# Shaping an antibody Fv against a ribosome hibernation-promoting factor

Our target is an HPF/YfiA family ribosome hibernation-promoting factor from an unclassified Paraclostridium, possibly a single domain of it: MNIRVIGKNINPTESINAKIESKMEKLQQYLNVDTDVKVTISAEKEKQTVEVTVLPIKGPIIRAEEGQKDLYSAIDGVYDKLYKQLRKYKTRSKNRKIVIKV

Our starting binder is an antibody Fv: VH: QVQLVQSGGEVKKPGASVKVSCKASGYTSTFSTISWVRQAPGQGLEWMGWILPSNGKTNYEQKFQGRVTMTTDTSTGTAYMELRSLTSDDTAVYYCARPNRFYSSGFNGAPMDVWGQGTTVTVSS VL: DIQLTQSPDSLAVSLGERATINCKSSQSLLSILLEVNLLAWYQQKPGQPPKLLIYWASNRASGVPDRFSGSGSGTDFTLTISSLQAEDVAVYYCQQLYTTPYTFGGGTKVDIK

Predicted starting complex, target first:
């Protein structure tokens, strides 16, 4: 899994990156090796947003977005959305994980 | 600051096995892969594979499949690489390496920013 | 597997002059999603482990002097040392991180002329 964290108006700290990596590890079981994952964190005046895009080998692009006052809460929320989407794909494909390296 | 300290050099006979250790000191992430790279005398770098300490997942280069086993001991912060059925072609310096957390890649494909000092393995009859 | 071809195999450059090292990939290293080229450059001095210089083709690692720069995209990449110093005598390797196995280039030895 290749993860890039992009900050818009906010610099990713070591603790933010550790939180993101911890959550993405829990998704690794549904993803093959060399899957690309883009994480964009942005700060607006009163809202911090986390957007995650997963490019699977087969199937649609998996994307989730969460905005919260607290960035760590936004990371938790986006994880929950991704988790639900990835489990749905695994169930339909009879344990066929979607893995992409384009 | 992370440092990777490897076990000492070894001399082996053909057909033997070797197990090289790589201990992390200081701050580390269990979500970053630990890669193993070897270098034969006077030759270039050869990627062997990686292990993810948090769950023990591995990815091996095809040429080492069936001969290599990578493991970790999270209680000591130590990674291991075992290479079996040694031949003289396995004479090399063996390195462990891992990414810096600031590159935010915790699994695979991350650049190798922290390297162990290397372990020389000599296979001679 | 992705092959990386480095050129030249060796290079002699006068102190203070520019050194240029090329790495060519058998396929594109550009991640469409990540919008970066998954290529790294390493410096290795005799008796030492490799040291990361450049990641994602053009980003300097922490503590790497400004005289080191990376460029290129897709299949063609360049490491440039703008003003060679005595301590830059080493072998330089590119590595692709696009897909396993994460292959290295054959290396380029840089010496003082």
């Amino acid at each position: 899994m290749n993860i890039r964290v992009i900050g818009k108006n906010i610099n990713p700290t070591e603790s933010i990156n550790a939180k993101i990596e911890s959550k993405m590890e829990k998704l690794q079981q549904y993803l093959n090796v060399d899957t690309d994952v883009k994480v964009t964190i942005s700060a607006e005046k009163e809202k911090q947003t986390v957007e995650v895009t997963v490019l699977p080998i087969k199937g649609p692009i998996i994307r989730a977005e969460e905005g919260q006052k607290d960035l760590y809460s936004a990371i938790d929320g986006v994880y929950d959305k991704l988790y639900k989407q990835l489990r749905k794909y695994k169930t339909r494909s009879k344990n066929r994980k979607i893995v992409i390296k384009v | 600051q992370v440092q990777l300290v490897q076990s000492g050099g070894e001399v082996k006979k053909p057909g033997a096995s070797v197990k090289v250790s790589c201990k992390a000191s200081g701050y580390t992430s269990t979500f970053s892969t630990i890669s193993w790279v070897r270098q034969a005398p006077g030759q270039g770098l050869e990627w062997m594979g990686w292990i993810l300490p948090s769950n023990g997942k591995t990815n091996y280069e095809q040429k080492f499949q069936g001969r290599v086993t990578m493991t970790t001991d999270t209680s000591t912060g130590t990674a291991y690489m075992e290479l079996r059925s040694l031949t003289s072609d396995d004479t090399a310096v063996y390195y462990c390496a891992r990414p810096n957390r600031f590159y935010s890649s915790g699994f695979n494909g991350a650049p190798m920013d922290v390297w162990g000092q290397g372990t020389t393995v000599t296979v001679s009859s | 597997d992705i092959q990386l071809t480095q050129s030249p195999d060796s290079l002699a450059v006068s102190l203070g002059e520019r050194a240029t090292i090329n790495c060519k990939s058998s396929q594109s290293l550009l991640s469409i999603l990540l919008e970066v080229n998954l290529l790294a450059w390493y410096q290795q001095k005799p008796g030492q482990p490799p040291k990361l210089l450049i990641y994602w083709a053009s980003n300097r690692a922490s503590g790497v002097p400004d005289r080191f720069s990376g460029s290129g995209s897709g299949t063609d990449f360049t490491l440039t040392i703008s003003s060679l110093q005595a301590e830059d005598v080493a072998v330089y390797y590119c590595q692709q991180l696009y897909t396993t196995p994460y292959t290295f280039g054959g290396g380029t030895k840089v010496d003082i002329k």

Numbering runs sequentially along each chain. Binder residues are labelled heavy or light, and all others belong to the target. Every structure and binding effect here is computed, and none is measured.

The site spans a helix face from Glu14 to Gln28, the N-terminal strand, the strands carrying Asp36, Lys38, Thr53 and Leu55, and a loop bearing Val33 and Asp34. At the outset, the heavy chain covers the helix and reaches Met1 and Val33, while light CDR-L1 lies across the strands and CDR-L3 hydrogen-bonds to Asp34. We compare each step with the baseline, the best design so far.

## Step 1: heavy W50L + light L34D

The variant's predicted affinity for the target drops sharply, and no reliable pose emerges. In the baseline, heavy Trp50 rests against Val33, while light Leu34 lies among Asn2, Arg4, Asp36 and Lys38 and makes a backbone hydrogen bond to Arg4. Aspartate might suit those basic neighbours, but it gives up nonpolar surface and brings a negative charge near Asp36. Shrinking the tryptophan could also be responsible.

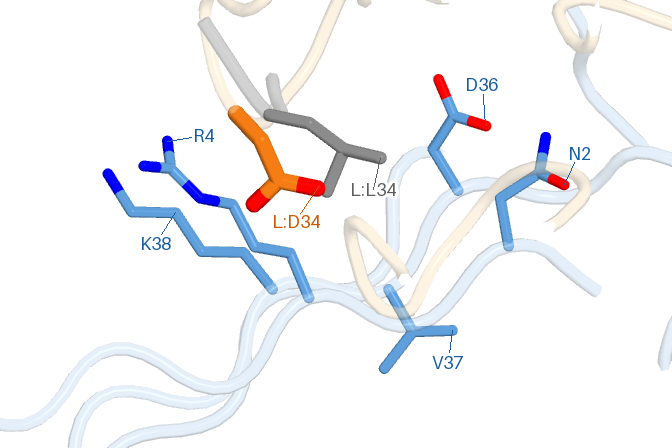
Light L34D, laid onto the earlier design's pose near Asn2, Arg4, Asp36 and Lys38, with the old side chain gray, the new one orange and target residues blue. Throughout, dashed lines are the polar contacts of just the one model drawn; some don't hold up in repeat predictions, and the text doesn't count them.

## Step 2: heavy F31Y + heavy N108S

With this pair, modelled binding is roughly preserved, and the baseline stays. Heavy Phe31 in CDR-H1 lies along Glu21, Ser22 and Glu25; tyrosine leaves Glu21 but hydrogen-bonds to Ser22. In CDR-H3, heavy Asn108 has a backbone hydrogen bond with Met1, whereas serine only grazes Asn2. Heavy Phe107 also leaves Gln28. The gains and losses may cancel, or each may matter little.

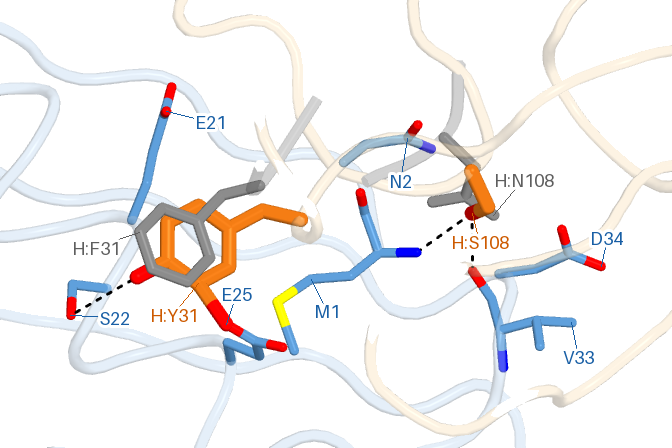
Heavy F31Y and N108S, with Met1, Asn2, Glu21, Ser22 and Glu25.

## Step 3: heavy S104T + light L34Y

Predicted engagement with the target fades steeply, leaving no dependable pose. Heavy Ser104 in CDR-H3 only brushes Ile3, Val5 and Glu21, and threonine adds a methyl group there. Tyrosine at light 34 must fit a large ring where leucine sits against the strands. Both variants that replace this leucine fare badly, which suggests that its fit matters, though each carries a second mutation.

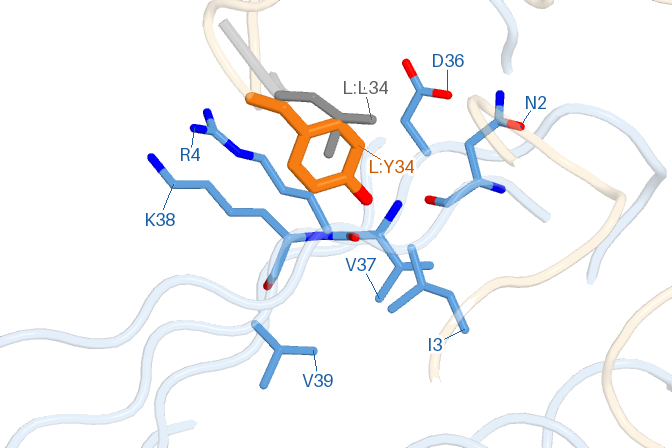
Light L34Y, laid onto the earlier design's pose near Asn2, Arg4, Asp36 and Lys38.

## Step 4: light S31P

Computed affinity decreases greatly, and the variant cannot be placed with confidence. Light Ser31 in CDR-L1 hydrogen-bonds to Asp36. Proline has no hydroxyl or backbone NH to offer that carboxylate, and it constrains the loop carrying light Leu33 and Leu34. Either effect could explain the cost of this single mutation.

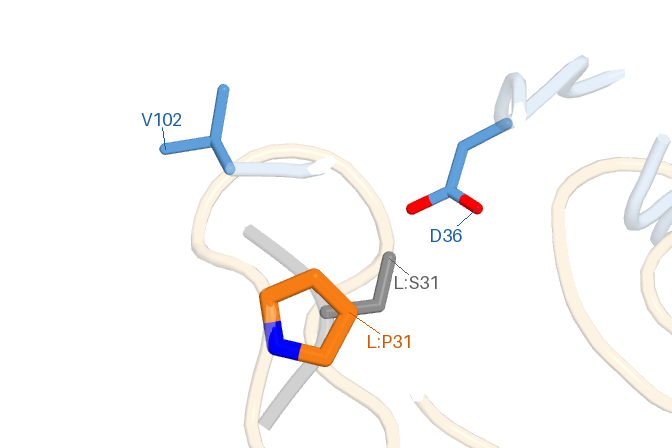
Light S31P, laid onto the earlier design's pose near Asp36.

## Step 5: heavy S104A

Modelled binding is probably diminished, so we keep the baseline. Heavy Ser104's glancing contact with Ile3, Val5 and Glu21 disappears with alanine, and light Tyr102 loses its hydrogen bond to Asp34. The hydroxyl may help position CDR-H3, but the evidence is thin.

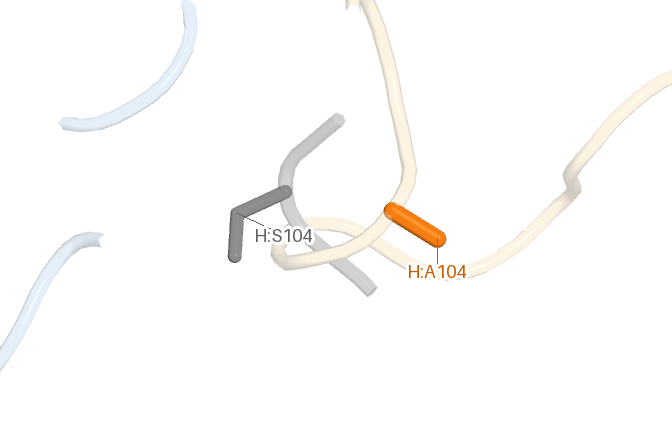
Heavy S104A, with the old binder laid onto the new pose and no target residue near enough to draw.

## Step 6: light L33P + light Y98V

Predicted engagement falls away dramatically, with no trustworthy pose. Light Leu33 spreads over Asp36, Val37, Lys38, Thr53 and Leu55, whereas light Tyr98 in CDR-L3 merely skims Asn2 and Asp34. Proline lacks leucine's reach and may bend the loop, making it the likelier cause, although we cannot exclude the valine.

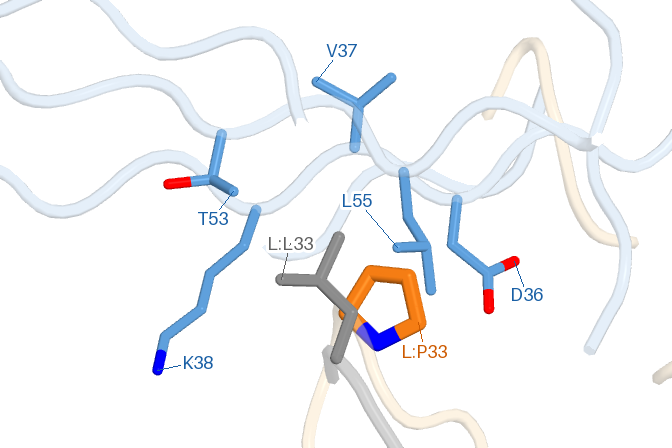
Light L33P, laid onto the earlier design's pose over Asp36, Val37, Lys38, Thr53 and Leu55.

## Step 7: heavy R101N

The variant's predicted affinity decreases severely, and its position on the target becomes uncertain. Heavy Arg101 in CDR-H3 leans on Ala18, a modest contact for so large an effect. But notice that Glu14 and Glu21 lie nearby. A long, positive side chain plausibly suits this acidic face, and asparagine is short and neutral.

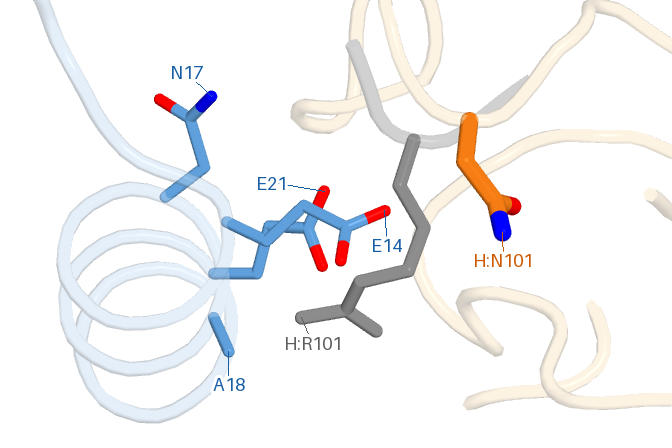
Heavy R101N beside Glu14, Asn17, Ala18 and Glu21.

## Step 8: heavy K57Y + light V36W

For this mutant, computed binding is diminished, and no pose is well supported. Heavy Lys57 in CDR-H2 has no lasting contact with the target, while light Val36 in CDR-L1 touches Arg4. Tryptophan can stack with arginine, but it may be too bulky for a space that valine fills. We cannot separate that from the loss of the lysine.

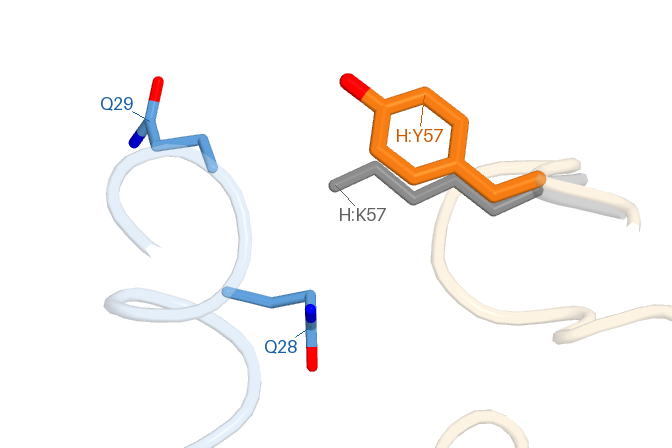
Heavy K57Y, laid onto the earlier design's pose near Gln28 and Gln29.

## Step 9: heavy F31L

Predicted engagement remains about steady, and the baseline is unchanged. Leucine keeps heavy Phe31's contacts with Glu21 and Glu25 but lets go of Ser22. Heavy Phe107 leaves Gln28, and heavy Asn108 loses its backbone bond with Met1. Together with step 2, this suggests that heavy 31 accepts either an aromatic or an aliphatic side chain.

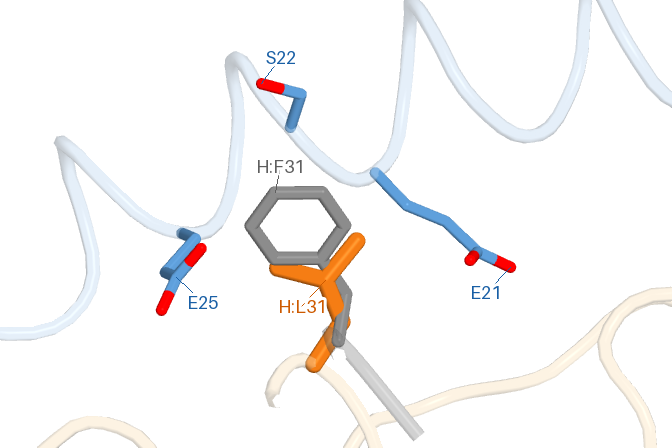
Heavy F31L beside Glu21, Ser22 and Glu25.

## Step 10: light L33F

Modelled affinity decreases. Phenylalanine covers the same strand residues as light Leu33 and even adds a backbone hydrogen bond to Lys38, while heavy Leu52 gains contact with Gln28. However, light Leu34 loses Lys38, light Thr99 loses its bond to Asp34, and heavy Phe107 leaves Gln28. The larger ring seems to fit at its neighbours' expense.

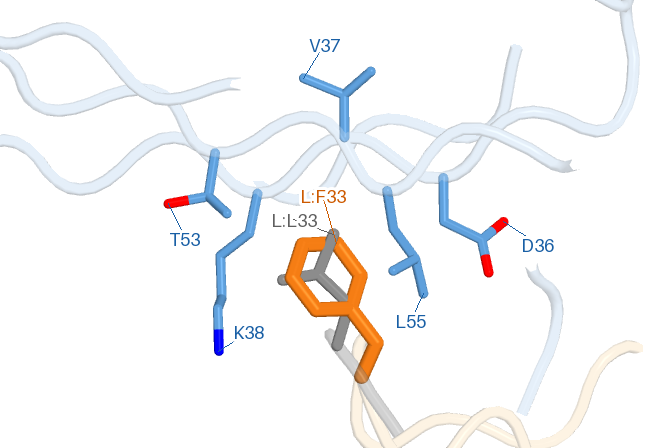
Light L33F over Asp36, Val37, Lys38, Thr53 and Leu55.

## Step 11: heavy R101F

Here, predicted binding is diminished. Heavy Arg101's contact with Ala18 gives way to a faint touch on Glu21. Phenylalanine supplies bulk, but like asparagine it is uncharged. Both replacements fit the idea that this part of the helix prefers a positive partner.

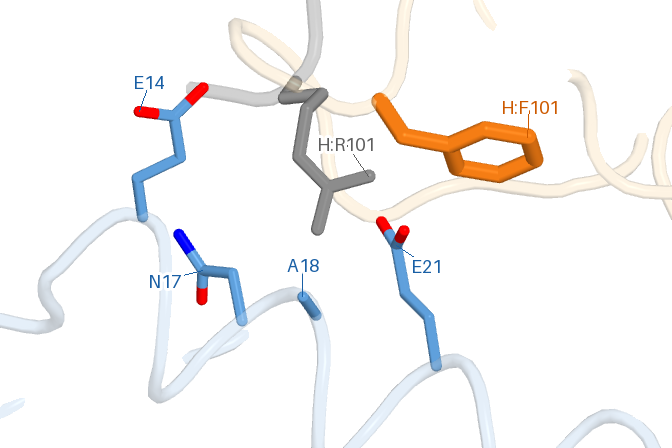
Heavy R101F beside Glu14, Asn17, Ala18 and Glu21.

## Step 12: heavy Y103P

Predicted engagement intensifies, and this variant becomes the baseline. Neither tyrosine nor proline at heavy 103 holds a persistent contact with the target, and heavy Phe107 actually loses Met1, Glu25 and Gln28. The contacts therefore do not explain the gain. Proline restricts the backbone and might settle CDR-H3 into a useful shape, but that is conjecture.

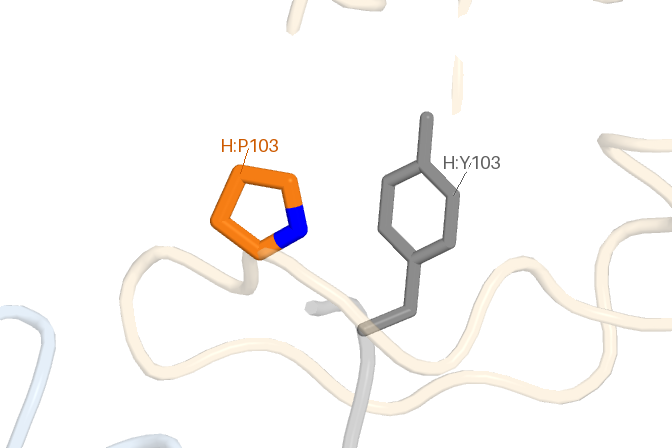
Heavy Y103P, with the old binder laid onto the new pose and no target residue near enough to draw.

## Step 13: heavy G109S + light T99R

Computed affinity increases, and we carry both mutations forward. Heavy Gly109 in CDR-H3 only grazes Met1 and Asn2, while serine hydrogen-bonds to the Met1 backbone. In CDR-L3, light Thr99 trades its hydrogen bond to Asp34 for an arginine lying against Asp34 and Ile57. Arginine's charge should suit the aspartate, and its long aliphatic stem the isoleucine. Either mutation, or both, could supply the gain.

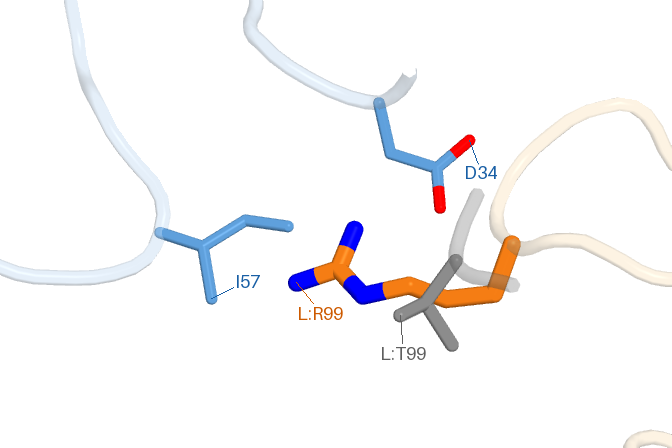
Light T99R beside Asp34 and Ile57.

## Step 14: heavy G106S + light L33I

This mutant's modelled binding is diminished, so the baseline holds. Heavy Gly106 pairs its backbone with Val5; serine pairs with Ile3 instead, suggesting that CDR-H3 shifts along the strand. Isoleucine at light 33 keeps Lys38, Thr53 and Leu55 but loses Asp36 and Val37. This step alone cannot divide the cost between them.

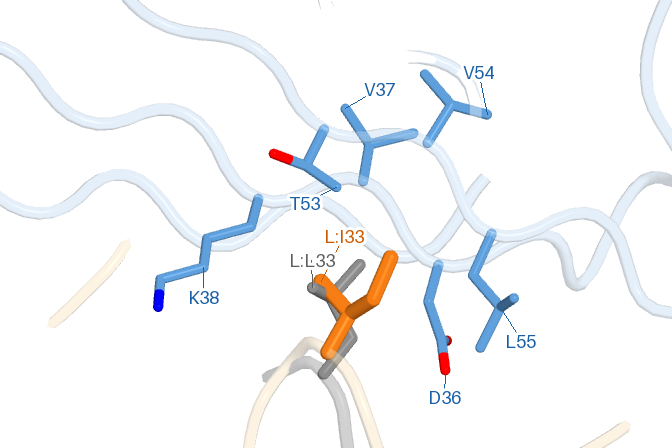
Light L33I with Asp36, Val37, Lys38, Thr53 and Leu55.

## Step 15: light L33I

Predicted engagement fades with the isoleucine alone, and we set it aside. Of light Leu33's contacts it keeps only Asp36, and it reaches Ile61 instead, while light Leu34 picks up Val37. Isoleucine matches leucine in size but branches closer to the backbone. Considering proline and phenylalanine too, we can infer that this patch is selective for shape as well as hydrophobicity.

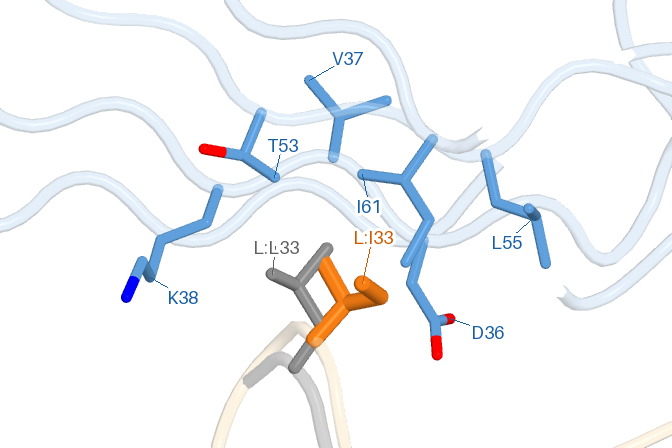
Light L33I with Asp36, Val37, Lys38, Thr53, Leu55 and Ile61.

## Step 16: heavy T33Y + light T100H

Predicted affinity increases, and both mutations join the baseline. Heavy Thr33 in CDR-H1 has no stable contact, whereas the longer tyrosine reaches the Met1 backbone with a hydrogen bond. In CDR-L3, histidine keeps light Thr100's backbone and side-chain bonds to Asp34 and adds close contact with Val33 and Asp34. Elsewhere, heavy Leu52 leaves Gln28, light Leu34 loses its packing against Arg4, and light Tyr102 loses its bond to Asp34. The new contacts apparently outweigh these losses, though neither mutation is tested alone.

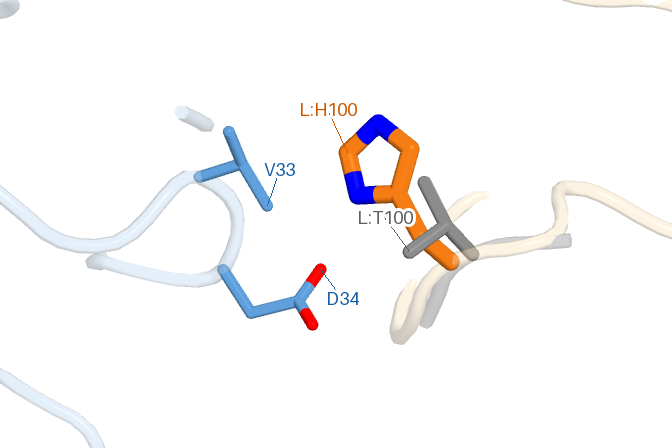
Light T100H beside Val33 and Asp34.

## The resulting design

The best design combines heavy T33Y + Y103P + G109S with light T99R + T100H: VH: QVQLVQSGGEVKKPGASVKVSCKASGYTSTFSYISWVRQAPGQGLEWMGWILPSNGKTNYEQKFQGRVTMTTDTSTGTAYMELRSLTSDDTAVYYCARPNRFPSSGFNSAPMDVWGQGTTVTVSS VL: DIQLTQSPDSLAVSLGERATINCKSSQSLLSILLEVNLLAWYQQKPGQPPKLLIYWASNRASGVPDRFSGSGSGTDFTLTISSLQAEDVAVYYCQQLYRHPYTFGGGTKVDIK

Its predicted binding is far better than that of the start, and the modelled interface is moderately confident.

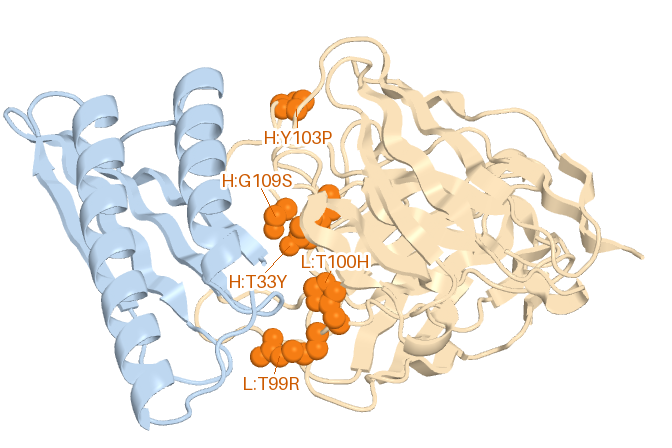
The whole final complex, with the target pale blue, the binder pale orange and side chains that differ from the start as orange spheres.

## What this target wants

On the strands, the predictions favor leucine at light 33, leucine with less certainty at light 34, and a serine at light 31 to bond with Asp36. Light Trp56 lies against Arg4. On the helix, they favor a positive charge at heavy 101, where arginine ends up in a salt bridge with Glu21. Heavy Phe102 and Phe107 add nonpolar cover, heavy Ser54 bonds to Glu25, and heavy 31 tolerates several bulky side chains.

With credit shared within each mutated pair, the predictions also favor hydroxyls at heavy 33 and 109 that reach the Met1 backbone, and arginine at light 99 and histidine at light 100 around Asp34. Heavy Trp50 covers neighbouring Val33. Proline is favored at heavy 103, away from direct contact.

The predictions argue against proline at light 31, reshaping light Leu33, and neutral replacements for heavy Arg101. More tentatively, they discourage altering heavy Ser104 or putting an acidic residue or large rings into CDR-L1 where it meets the strands.